Side-chain swaps in a nanobody against a Phyllobacterium protein

The target is the UPF0235 protein CU100_00970 from Phyllobacterium: MALWFREELDGIILFVRLTPRSAKDAIKGIKAAESGRYHLQVRVRAVPEDGKANLALVRLLSKWLDVAVRDMTIVSGATSRLKHIKISGDAEELALKLAALAPPET

The starting nanobody, numbered sequentially along its chain rather than by an antibody scheme: QVQLVESGGGLVQAGGSLRLSCAASGSISSIKATGWYRQAPGKQRELVATIFSSGRIYYADSVKGRFTISRDNAKNTVYLQMNSLKPEDTAVYYCRHLSREGGRLLDYWGQGTQVTVSS

Modelled complex:
């Protein structure tokens, strides 16, 4: 039921807006796009070249959620700021982690 | 339905301590995580600490080493022990219960308790 991720049988799909070349790596919050879809706002220092920003994104999320990097895959938007990331695992447990750790929706 | 009551806020000098309490009632078996958030004037609400039903704990970097979250299951109460308080900790502190009811994740928020740290 969250607007910024979707539960699946074997994990979750997380909706991310990535901003590369930032001053620091940070998870900023959840914002609605003009389309009405919500995305987790993530900033990384890494440049958006040769997959560097994507790797930095996955490493940051791995640390934030305590989920192994190997359990995360960018399934859409590899060359776009708007990304869908599959996180494999127990969908209920992952959804709980996301809801509890993210800033509140207001 | 889950209800919660926050207490323990107040005015304290820098370097002092406060303990916040969040007592839960109602459908407490559905609670999966309890967190403390804070909001200073003109700022967005930010997560301070969360304790999950599994016992896993998360702290924001700004409070690690100074704040301790804990749970007393006999009293259905979650505490936030705040030590070495700084003026920057001044905010309204909110307790949040995250529950799973009928397959849905639901938020329950307290009314907030003011913490003011004077220099």
């Amino acid at each position: 039921m969250a607007l910024w991720f979707r539960e699946e049988l074997d994990g979750i799909i997380l909706f991310v807006r990535l901003t590369p070349r930032s001053a620091k790596d940070a998870i900023k919050g959840i914002k609605a796009a003009e389309s009405g879809r919500y995305h987790l706002q993530v900033r990384v220092r890494a440049v958006p070249e040769d997959g560097k920003a994507n790797l930095a994104l996955v490493r940051l999320l791995s640390k934030w959620l305590d989920v192994a990097v190997r359990d995360m895959t960018i399934v859409s938007g590899a060359t776009s700021r708007l990304k869908h990331i599959k996180i494999s695992g127990d969908a209920e447990e992952l959804a709980l982690k996301l809801a509890a750790l993210a800033p509140p929706e207001t | 339905q889950v209800q919660l009551v926050e207490s323990g806020g107040g005015l304290v000098q820098a370097g002092g301590s406060l303990r916040l309490s969040c007592a839960a009632s109602g459908s407490i078996s559905s609670i999966k995580a309890t967190g403390w958030y804070r909001q200073a004037p003109g700022k967005q609400r930010e997560l301070v600490a969360t304790i999950f039903s599994s016992g896993r704990i998360y702290y924001a970097d700004s409070v690690k080493g100074r704040f301790t979250i804990s749970r007393d299951n006999a009293k259905n109460t979650v505490y936030l022990q705040m030590n070495s308080l700084k003026p920057e900790d001044t905010a309204v502190y909110y307790c949040r219960h995250l529950s799973r009811e009928g397959g849905r994740l639901l938020d329950y928020w307290g009314q907030g308790t003011q913490v003011t740290v004077s220099s």

Every structure and binding effect described here was computed, not observed in an experiment.

The first trial swapped the binder's arginine 96 to tyrosine and leucine 105 to asparagine, both in CDR3. The result was predicted to bind far worse than the starting design. Arg96 had hydrogen-bonded to the backbone of the target's Ala99, and Leu105 had rested against Ala95 and Leu96 on the same target helix. The variant could not be placed reliably on the target, and either swap might have been responsible.

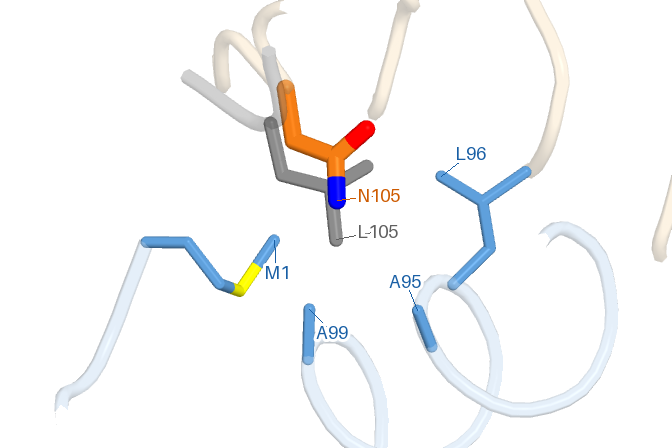
Leucine 105 to asparagine, with the old side chain in gray, the new one in orange and the target's Met1, Ala95, Leu96 and Ala99 in blue. Only one of the repeated predictions is pictured each time, with dashes for its possible hydrogen bonds; only those that persist from model to model count as bonds in the text.

Trial 2 changed tyrosine 58 to arginine in CDR2, and this design was predicted to bind better. Tyrosine had lain against the target's Leu101. Arginine kept that contact and added a hydrogen bond to the backbone of the target's Trp64, although the binder's Arg56 stopped packing against the target's Asp66. A long side chain with a hydrocarbon stem and a polar tip plausibly suited both jobs. This became the best design so far.

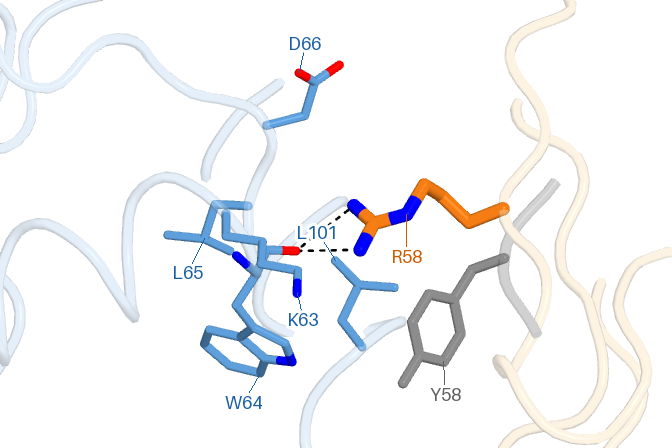
Tyrosine 58 to arginine, beside target residues Lys63 to Asp66 and Leu101.

Trial 3 paired arginine 58 to lysine with leucine 105 to methionine. Predicted binding was worse than for the best design so far. Lysine still touched the target's Leu101 but missed the Trp64 backbone, while methionine met the same target residues as leucine had, Ala95 and Leu96. The binder's Lys32 gained a salt bridge to the target's Glu92, but the pair was dropped, with neither swap's share of the loss clear.

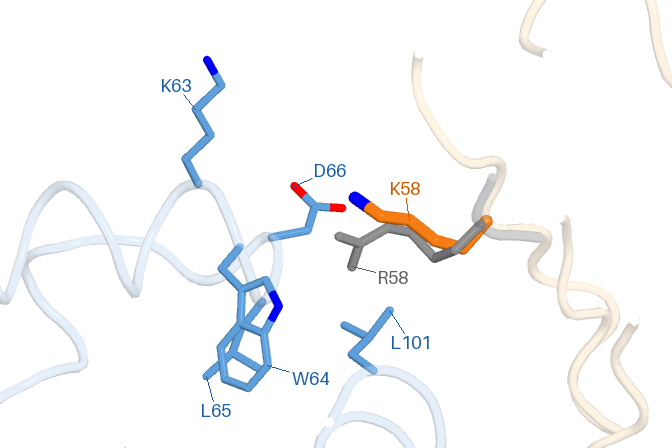
Arginine 58 to lysine, near the target's Trp64 and Leu101.

In trial 4, arginine 58 went to histidine and leucine 105 to threonine, and the design was predicted to bind about as well as the best so far. Histidine held on to the target's Leu101 without bonding to Trp64, and threonine traded the target's Ala95 and Leu96 for Ala99. The hydrogen bond from position 58 therefore looked dispensable, at least in this combination. Neither swap was kept.

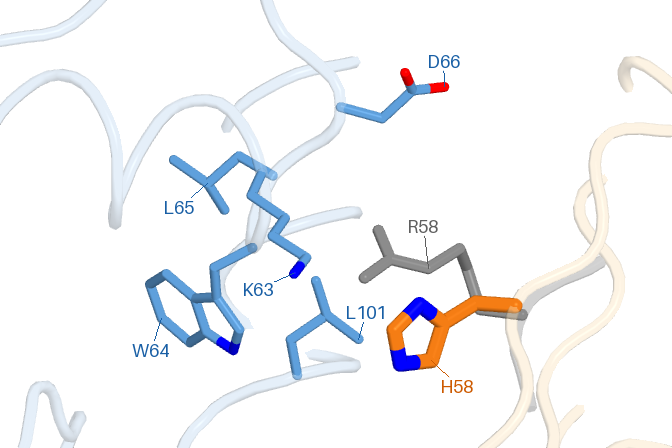
Arginine 58 to histidine, with the target's Trp64 and Leu101.

Leucine 105 to tyrosine, the only swap in trial 5, was predicted to make binding worse. Tyrosine kept the contacts with the target's Ala95 and Leu96, reached Ala99, and hydrogen-bonded to the backbone at Glu92 and Leu96. Meanwhile the binder's Arg100 lost touch with the target's Glu92. The bulky ring may have disturbed CDR3, but the contacts did not really explain the result. Leucine stayed.

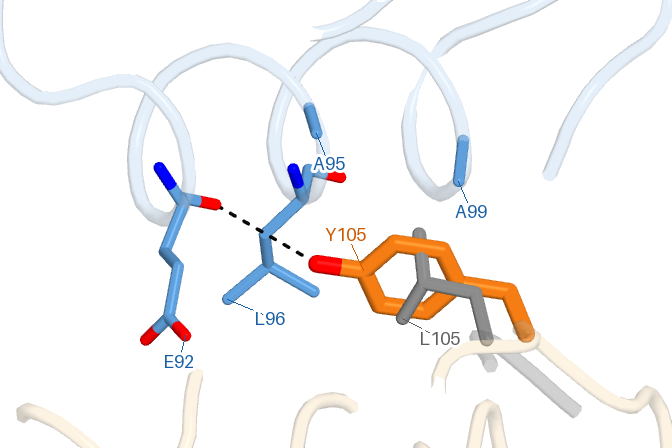
Leucine 105 to tyrosine, alongside the target's Glu92, Ala95, Leu96 and Ala99.

Trial 6 combined arginine 58 to valine with leucine 98 to histidine in CDR3. Predicted binding was essentially unchanged. Valine retained only the nonpolar contact with the target's Leu101, and histidine covered the target's Ala99 and Ala100 as leucine had. Both positions appeared to have some latitude, but the swaps were not carried forward.

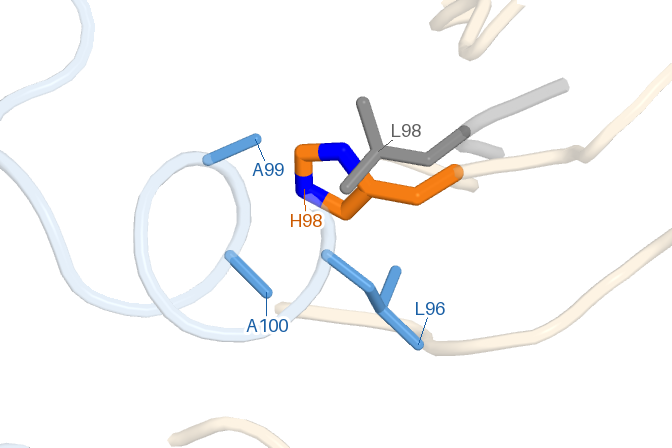
Leucine 98 to histidine, with the target's Leu96, Ala99 and Ala100.

Trial 7 swapped arginine 96 to phenylalanine, and the design was predicted to bind far worse. A phenyl ring cannot donate the hydrogen bond that arginine had made to the backbone of the target's Ala99, and no dependable binding arrangement emerged. This single swap showed that a change at position 96 could be damaging on its own.

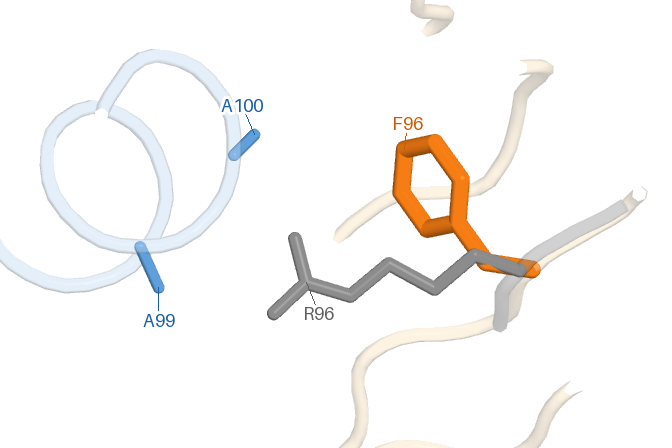
Arginine 96 to phenylalanine, laid onto the earlier design's pose beside the target's Ala99 and Ala100.

Arginine 96 to leucine followed in trial 8, with far worse predicted binding. The link to the target's Ala99 backbone was again forfeited, and the nanobody's position became uncertain. Since a smaller, aliphatic side chain also fared badly, ring bulk was unlikely to be the whole problem. Arginine's reach and charged, hydrogen-bonding tip probably mattered, and it was retained.

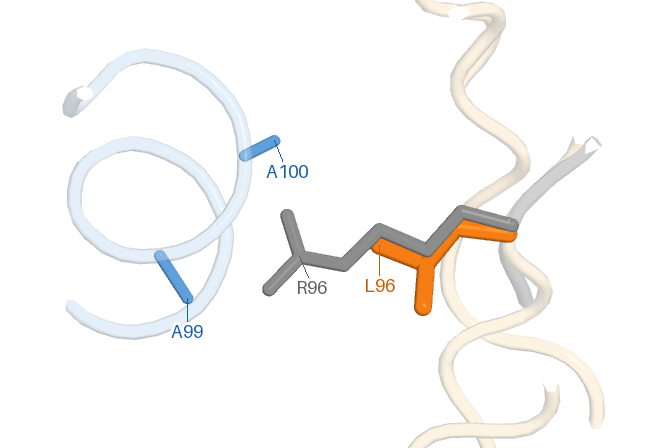
Arginine 96 to leucine, superimposed on the earlier design's pose with the target's Ala99 and Ala100.

Trial 9 made two CDR2 swaps, arginine 56 to tyrosine and arginine 58 to glycine. The variant was predicted to bind about the same as the best design so far. Arg56 had sat close to the target's Lys97, another positive charge, whereas tyrosine nestled against that lysine. Glycine gave up the target's Trp64 and Leu101. A gain at one position may have offset a loss at the other, and neither swap was adopted.

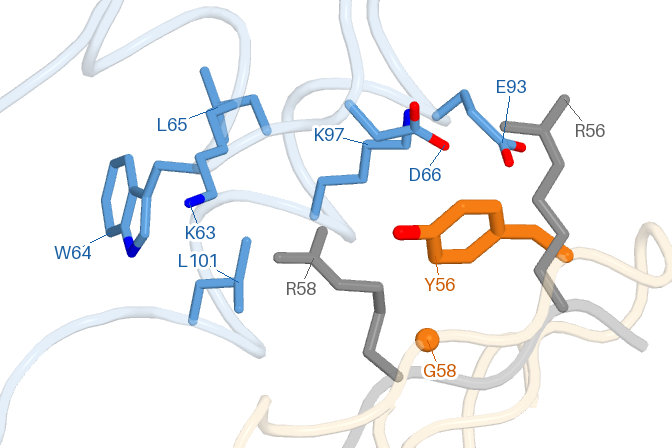
Arginine 56 to tyrosine and arginine 58 to glycine, near the target's Trp64, Asp66, Lys97 and Leu101.

In trial 10, phenylalanine 52 became aspartate and arginine 58 became asparagine, both in CDR2. The pair was predicted to bind far worse. Phe52 had covered the target's Leu96, Lys97 and Ala100, a largely nonpolar patch where a carboxylate would likely be uncomfortable, and Arg58 had reached the target's Trp64 and Leu101. With no trustworthy model of the new complex, the two effects could not be separated.

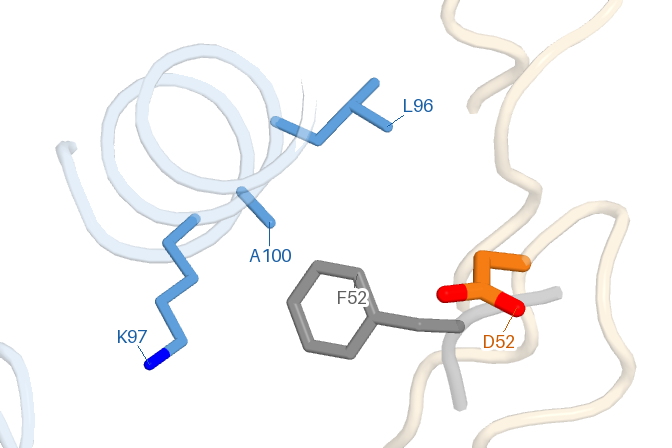
Phenylalanine 52 to aspartate, with the target's Leu96, Lys97 and Ala100.

Trial 11 changed arginine 56 to tryptophan, and the design was predicted to bind far better. In place of a positive charge near the target's Lys97, a broad ring now lay against the target's Asp66, Lys97 and Leu101 and hydrogen-bonded to Asp66. Nearby, the binder's Ser54 gained a hydrogen bond to the target's Glu93. Tryptophan likely helped by removing repulsion while bridging the target's loop and helix. This design, carrying Trp56 and Arg58, became the best so far.

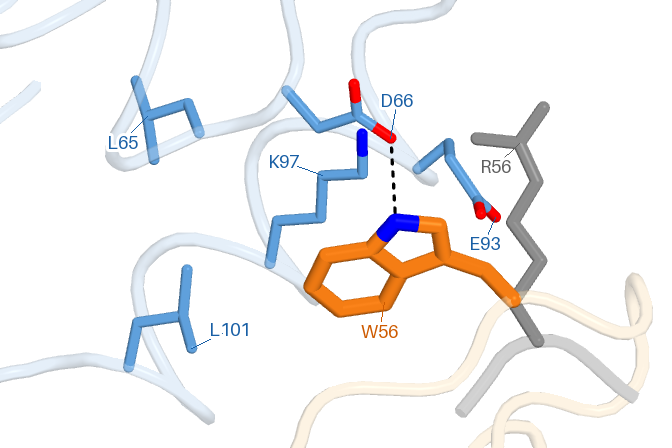
Arginine 56 to tryptophan, among the target's Leu65, Asp66, Glu93, Lys97 and Leu101.

Trial 12 tried phenylalanine 52 to aspartate by itself. It was predicted to bind worse than the best design so far. The ring had spanned the target's Glu93, Leu96, Lys97 and Ala100, while aspartate made no lasting contact. The binder's Ser54 also lost its bond to the target's Glu93. A short, negative side chain seemed a poor cover for a greasy patch bordered by a glutamate, so it was dropped.

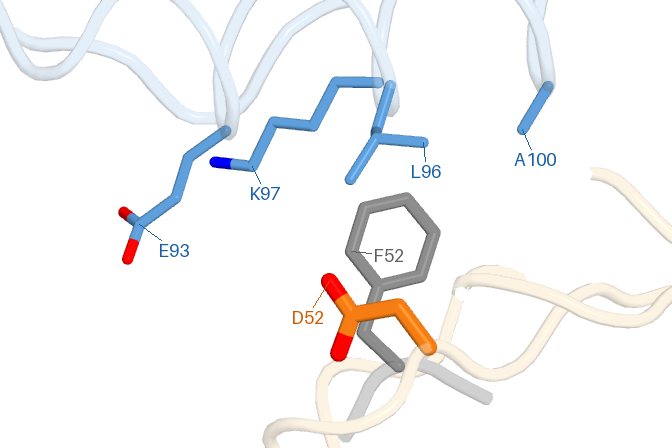
Phenylalanine 52 to aspartate, beside the target's Glu93, Leu96, Lys97 and Ala100.

Phenylalanine 52 to glycine and arginine 96 to leucine came together in trial 13, and predicted binding was far worse. Neither new residue engaged the target consistently, and the binder's Trp56 came away from the target's Asp66 and Leu101. Leucine at 96 had already been damaging alone, so the glycine's own cost remained unknown.

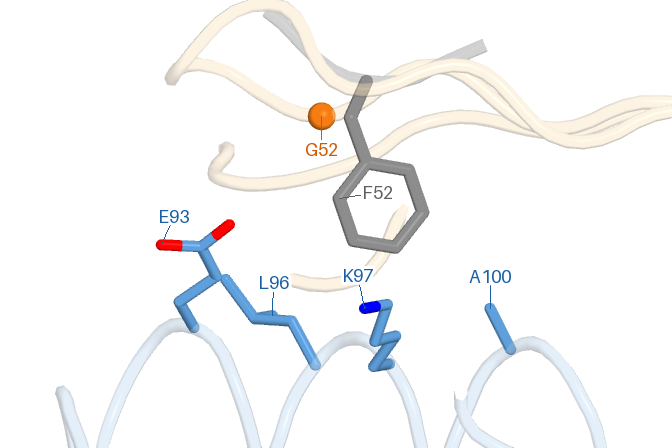
Phenylalanine 52 to glycine, shown with the target's Glu93, Leu96, Lys97 and Ala100.

Trial 14 swapped arginine 58 to glycine and arginine 96 to tyrosine. This variant was predicted to bind far worse. Glycine lost the target's Trp64 and Leu101, and tyrosine only grazed the target's Ala100 instead of bonding to the Ala99 backbone. Glycine at 58 had been tolerated in trial 9, which made position 96 the likelier cause.

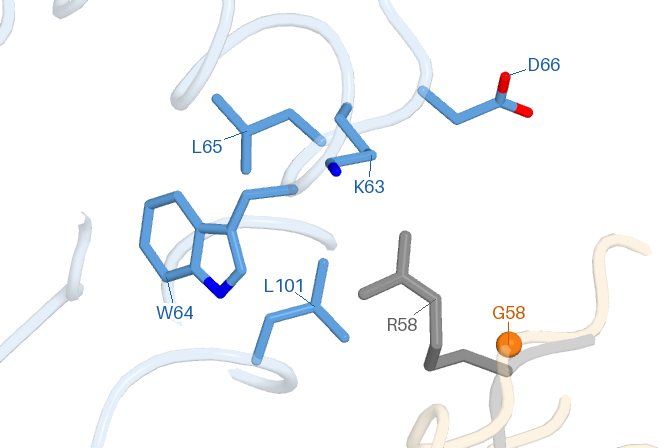
Arginine 58 to glycine, near target residues Lys63 to Asp66 and Leu101.

Trial 15 took threonine 50 to proline and serine 54 to glycine in CDR2, giving a design predicted to bind far worse. Proline, like threonine, only brushed the target's Ala100, and glycine lost serine's hydrogen bond to the target's Glu93. These small contact changes hardly accounted for so large a drop. Proline, which restricts the backbone and lacks an amide hydrogen, may have distorted the start of CDR2.

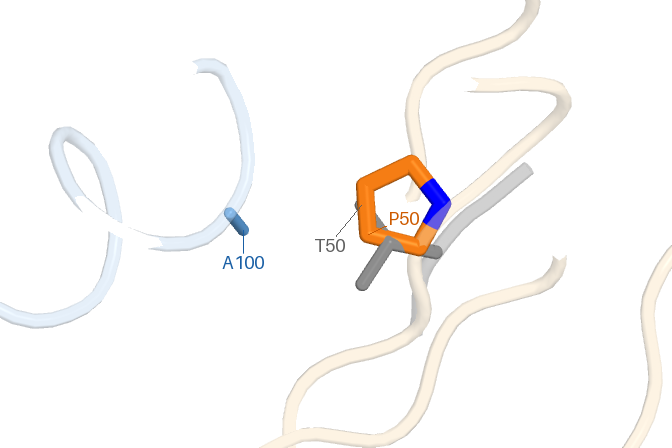
Threonine 50 to proline, next to the target's Ala100.

In trial 16, both phenylalanine 52 and tryptophan 56 were swapped to tyrosine. The design was predicted to bind worse. Tyr52 kept the target's Leu96 and Lys97 but not Glu93 or Ala100. Tyr56 still hydrogen-bonded to the target's Asp66 and touched Lys97, but no longer reached Leu101. Tryptophan's wider surface may have been missed, though the trial did not isolate it. Both swaps were discarded.

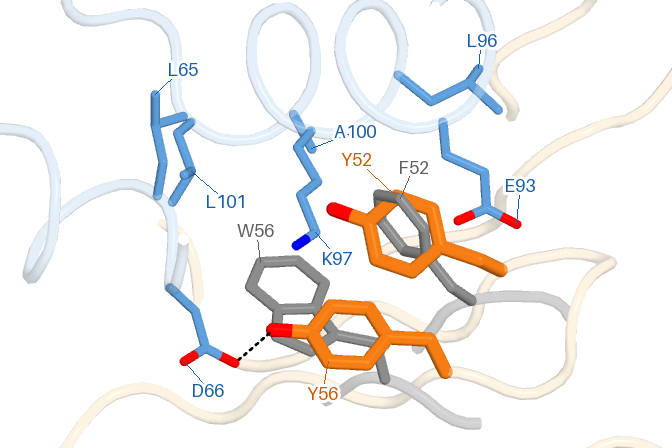
Tryptophan 56 to tyrosine and phenylalanine 52 to tyrosine, with the target's Asp66, Glu93, Leu96, Lys97, Ala100 and Leu101.

Trial 17 joined serine 54 to glycine with arginine 58 to lysine, and predicted binding stayed about level. Glycine again gave up the bond to the target's Glu93, while lysine kept the target's Leu101 and hydrogen-bonded to the backbone of Lys63 and Trp64. Neither swap was kept, but the tolerance of glycine here pointed toward proline as the main problem in trial 15.

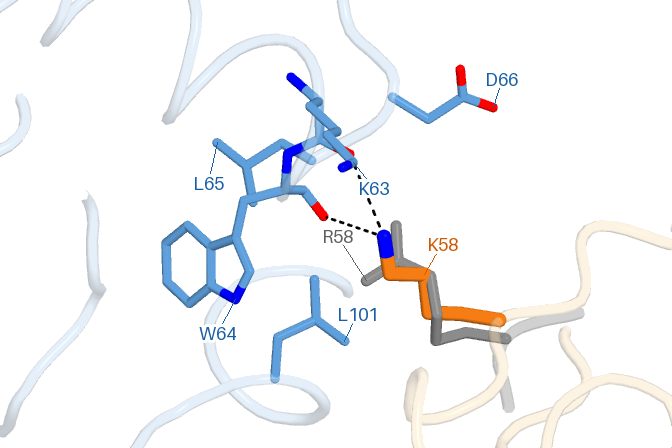
Arginine 58 to lysine, beside the target's Lys63, Trp64 and Leu101.

Trial 18 swapped phenylalanine 52 to leucine and leucine 98 to methionine. The pair was predicted to bind better than the best design so far. Leu52 touched only the target's Leu96, a smaller footprint than the ring's, and Met98 preserved the contacts with the target's Ala99 and Ala100. Elsewhere, the binder's Thr50 settled against the target's Ala100, and the binder's Lys32 and Arg100 gained a close contact and a salt bridge, respectively, with the target's Glu92. The flexible nonpolar side chains may have let their neighbors fit better, but neither could be credited alone. Both were kept.

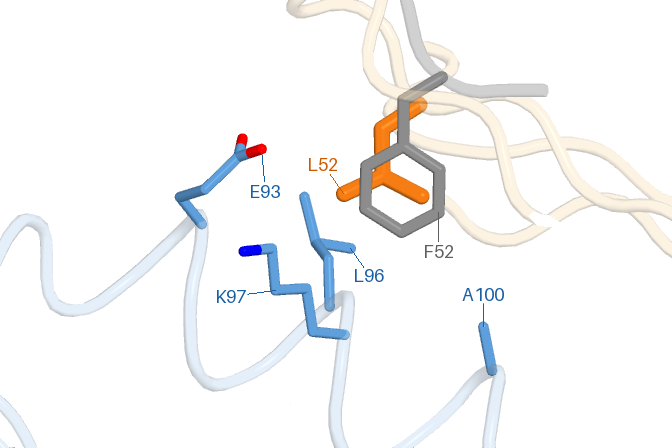
Phenylalanine 52 to leucine, with the target's Glu93, Leu96, Lys97 and Ala100.

That design was the best overall, differing from the start at Leu52, Trp56, Arg58 and Met98. It was predicted to bind far better than the starting nanobody, with a confidently modelled interface.

Its sequence was: QVQLVESGGGLVQAGGSLRLSCAASGSISSIKATGWYRQAPGKQRELVATILSSGWIRYADSVKGRFTISRDNAKNTVYLQMNSLKPEDTAVYYCRHMSREGGRLLDYWGQGTQVTVSS

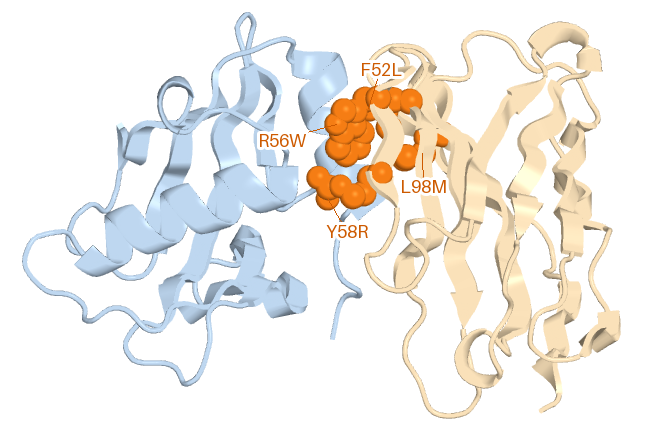
The whole final complex, with the target in pale blue, the binder in pale orange and the side chains that differ from the start as orange spheres.

The predictions favored a binder that covered the target's helix from Glu92 to Leu101 and reached across to Trp64 and Asp66. They were firmest about arginine at binder position 96, bonded to the backbone of the target's Ala99, and tryptophan at 56, spanning the target's Asp66, Lys97 and Leu101. Arginine at 58 improved on tyrosine, although several other residues were tolerated there in combinations. For the target's nonpolar Leu96, Ala99 and Ala100, they favored aliphatic side chains at binder positions 52, 98 and 105. Around this core, the binder's Lys32 and Arg100 supplied positive charge to the target's Glu92, with Arg100 also reaching Glu7, and the binder's framework Tyr37 bonded to the backbone of the target's Ala100.

The predictions argued against aromatic or aliphatic replacements for the binder's Arg96, a positive charge at 56 beside the target's Lys97, aspartate at 52, tyrosine at 105 and, less certainly, proline at 50.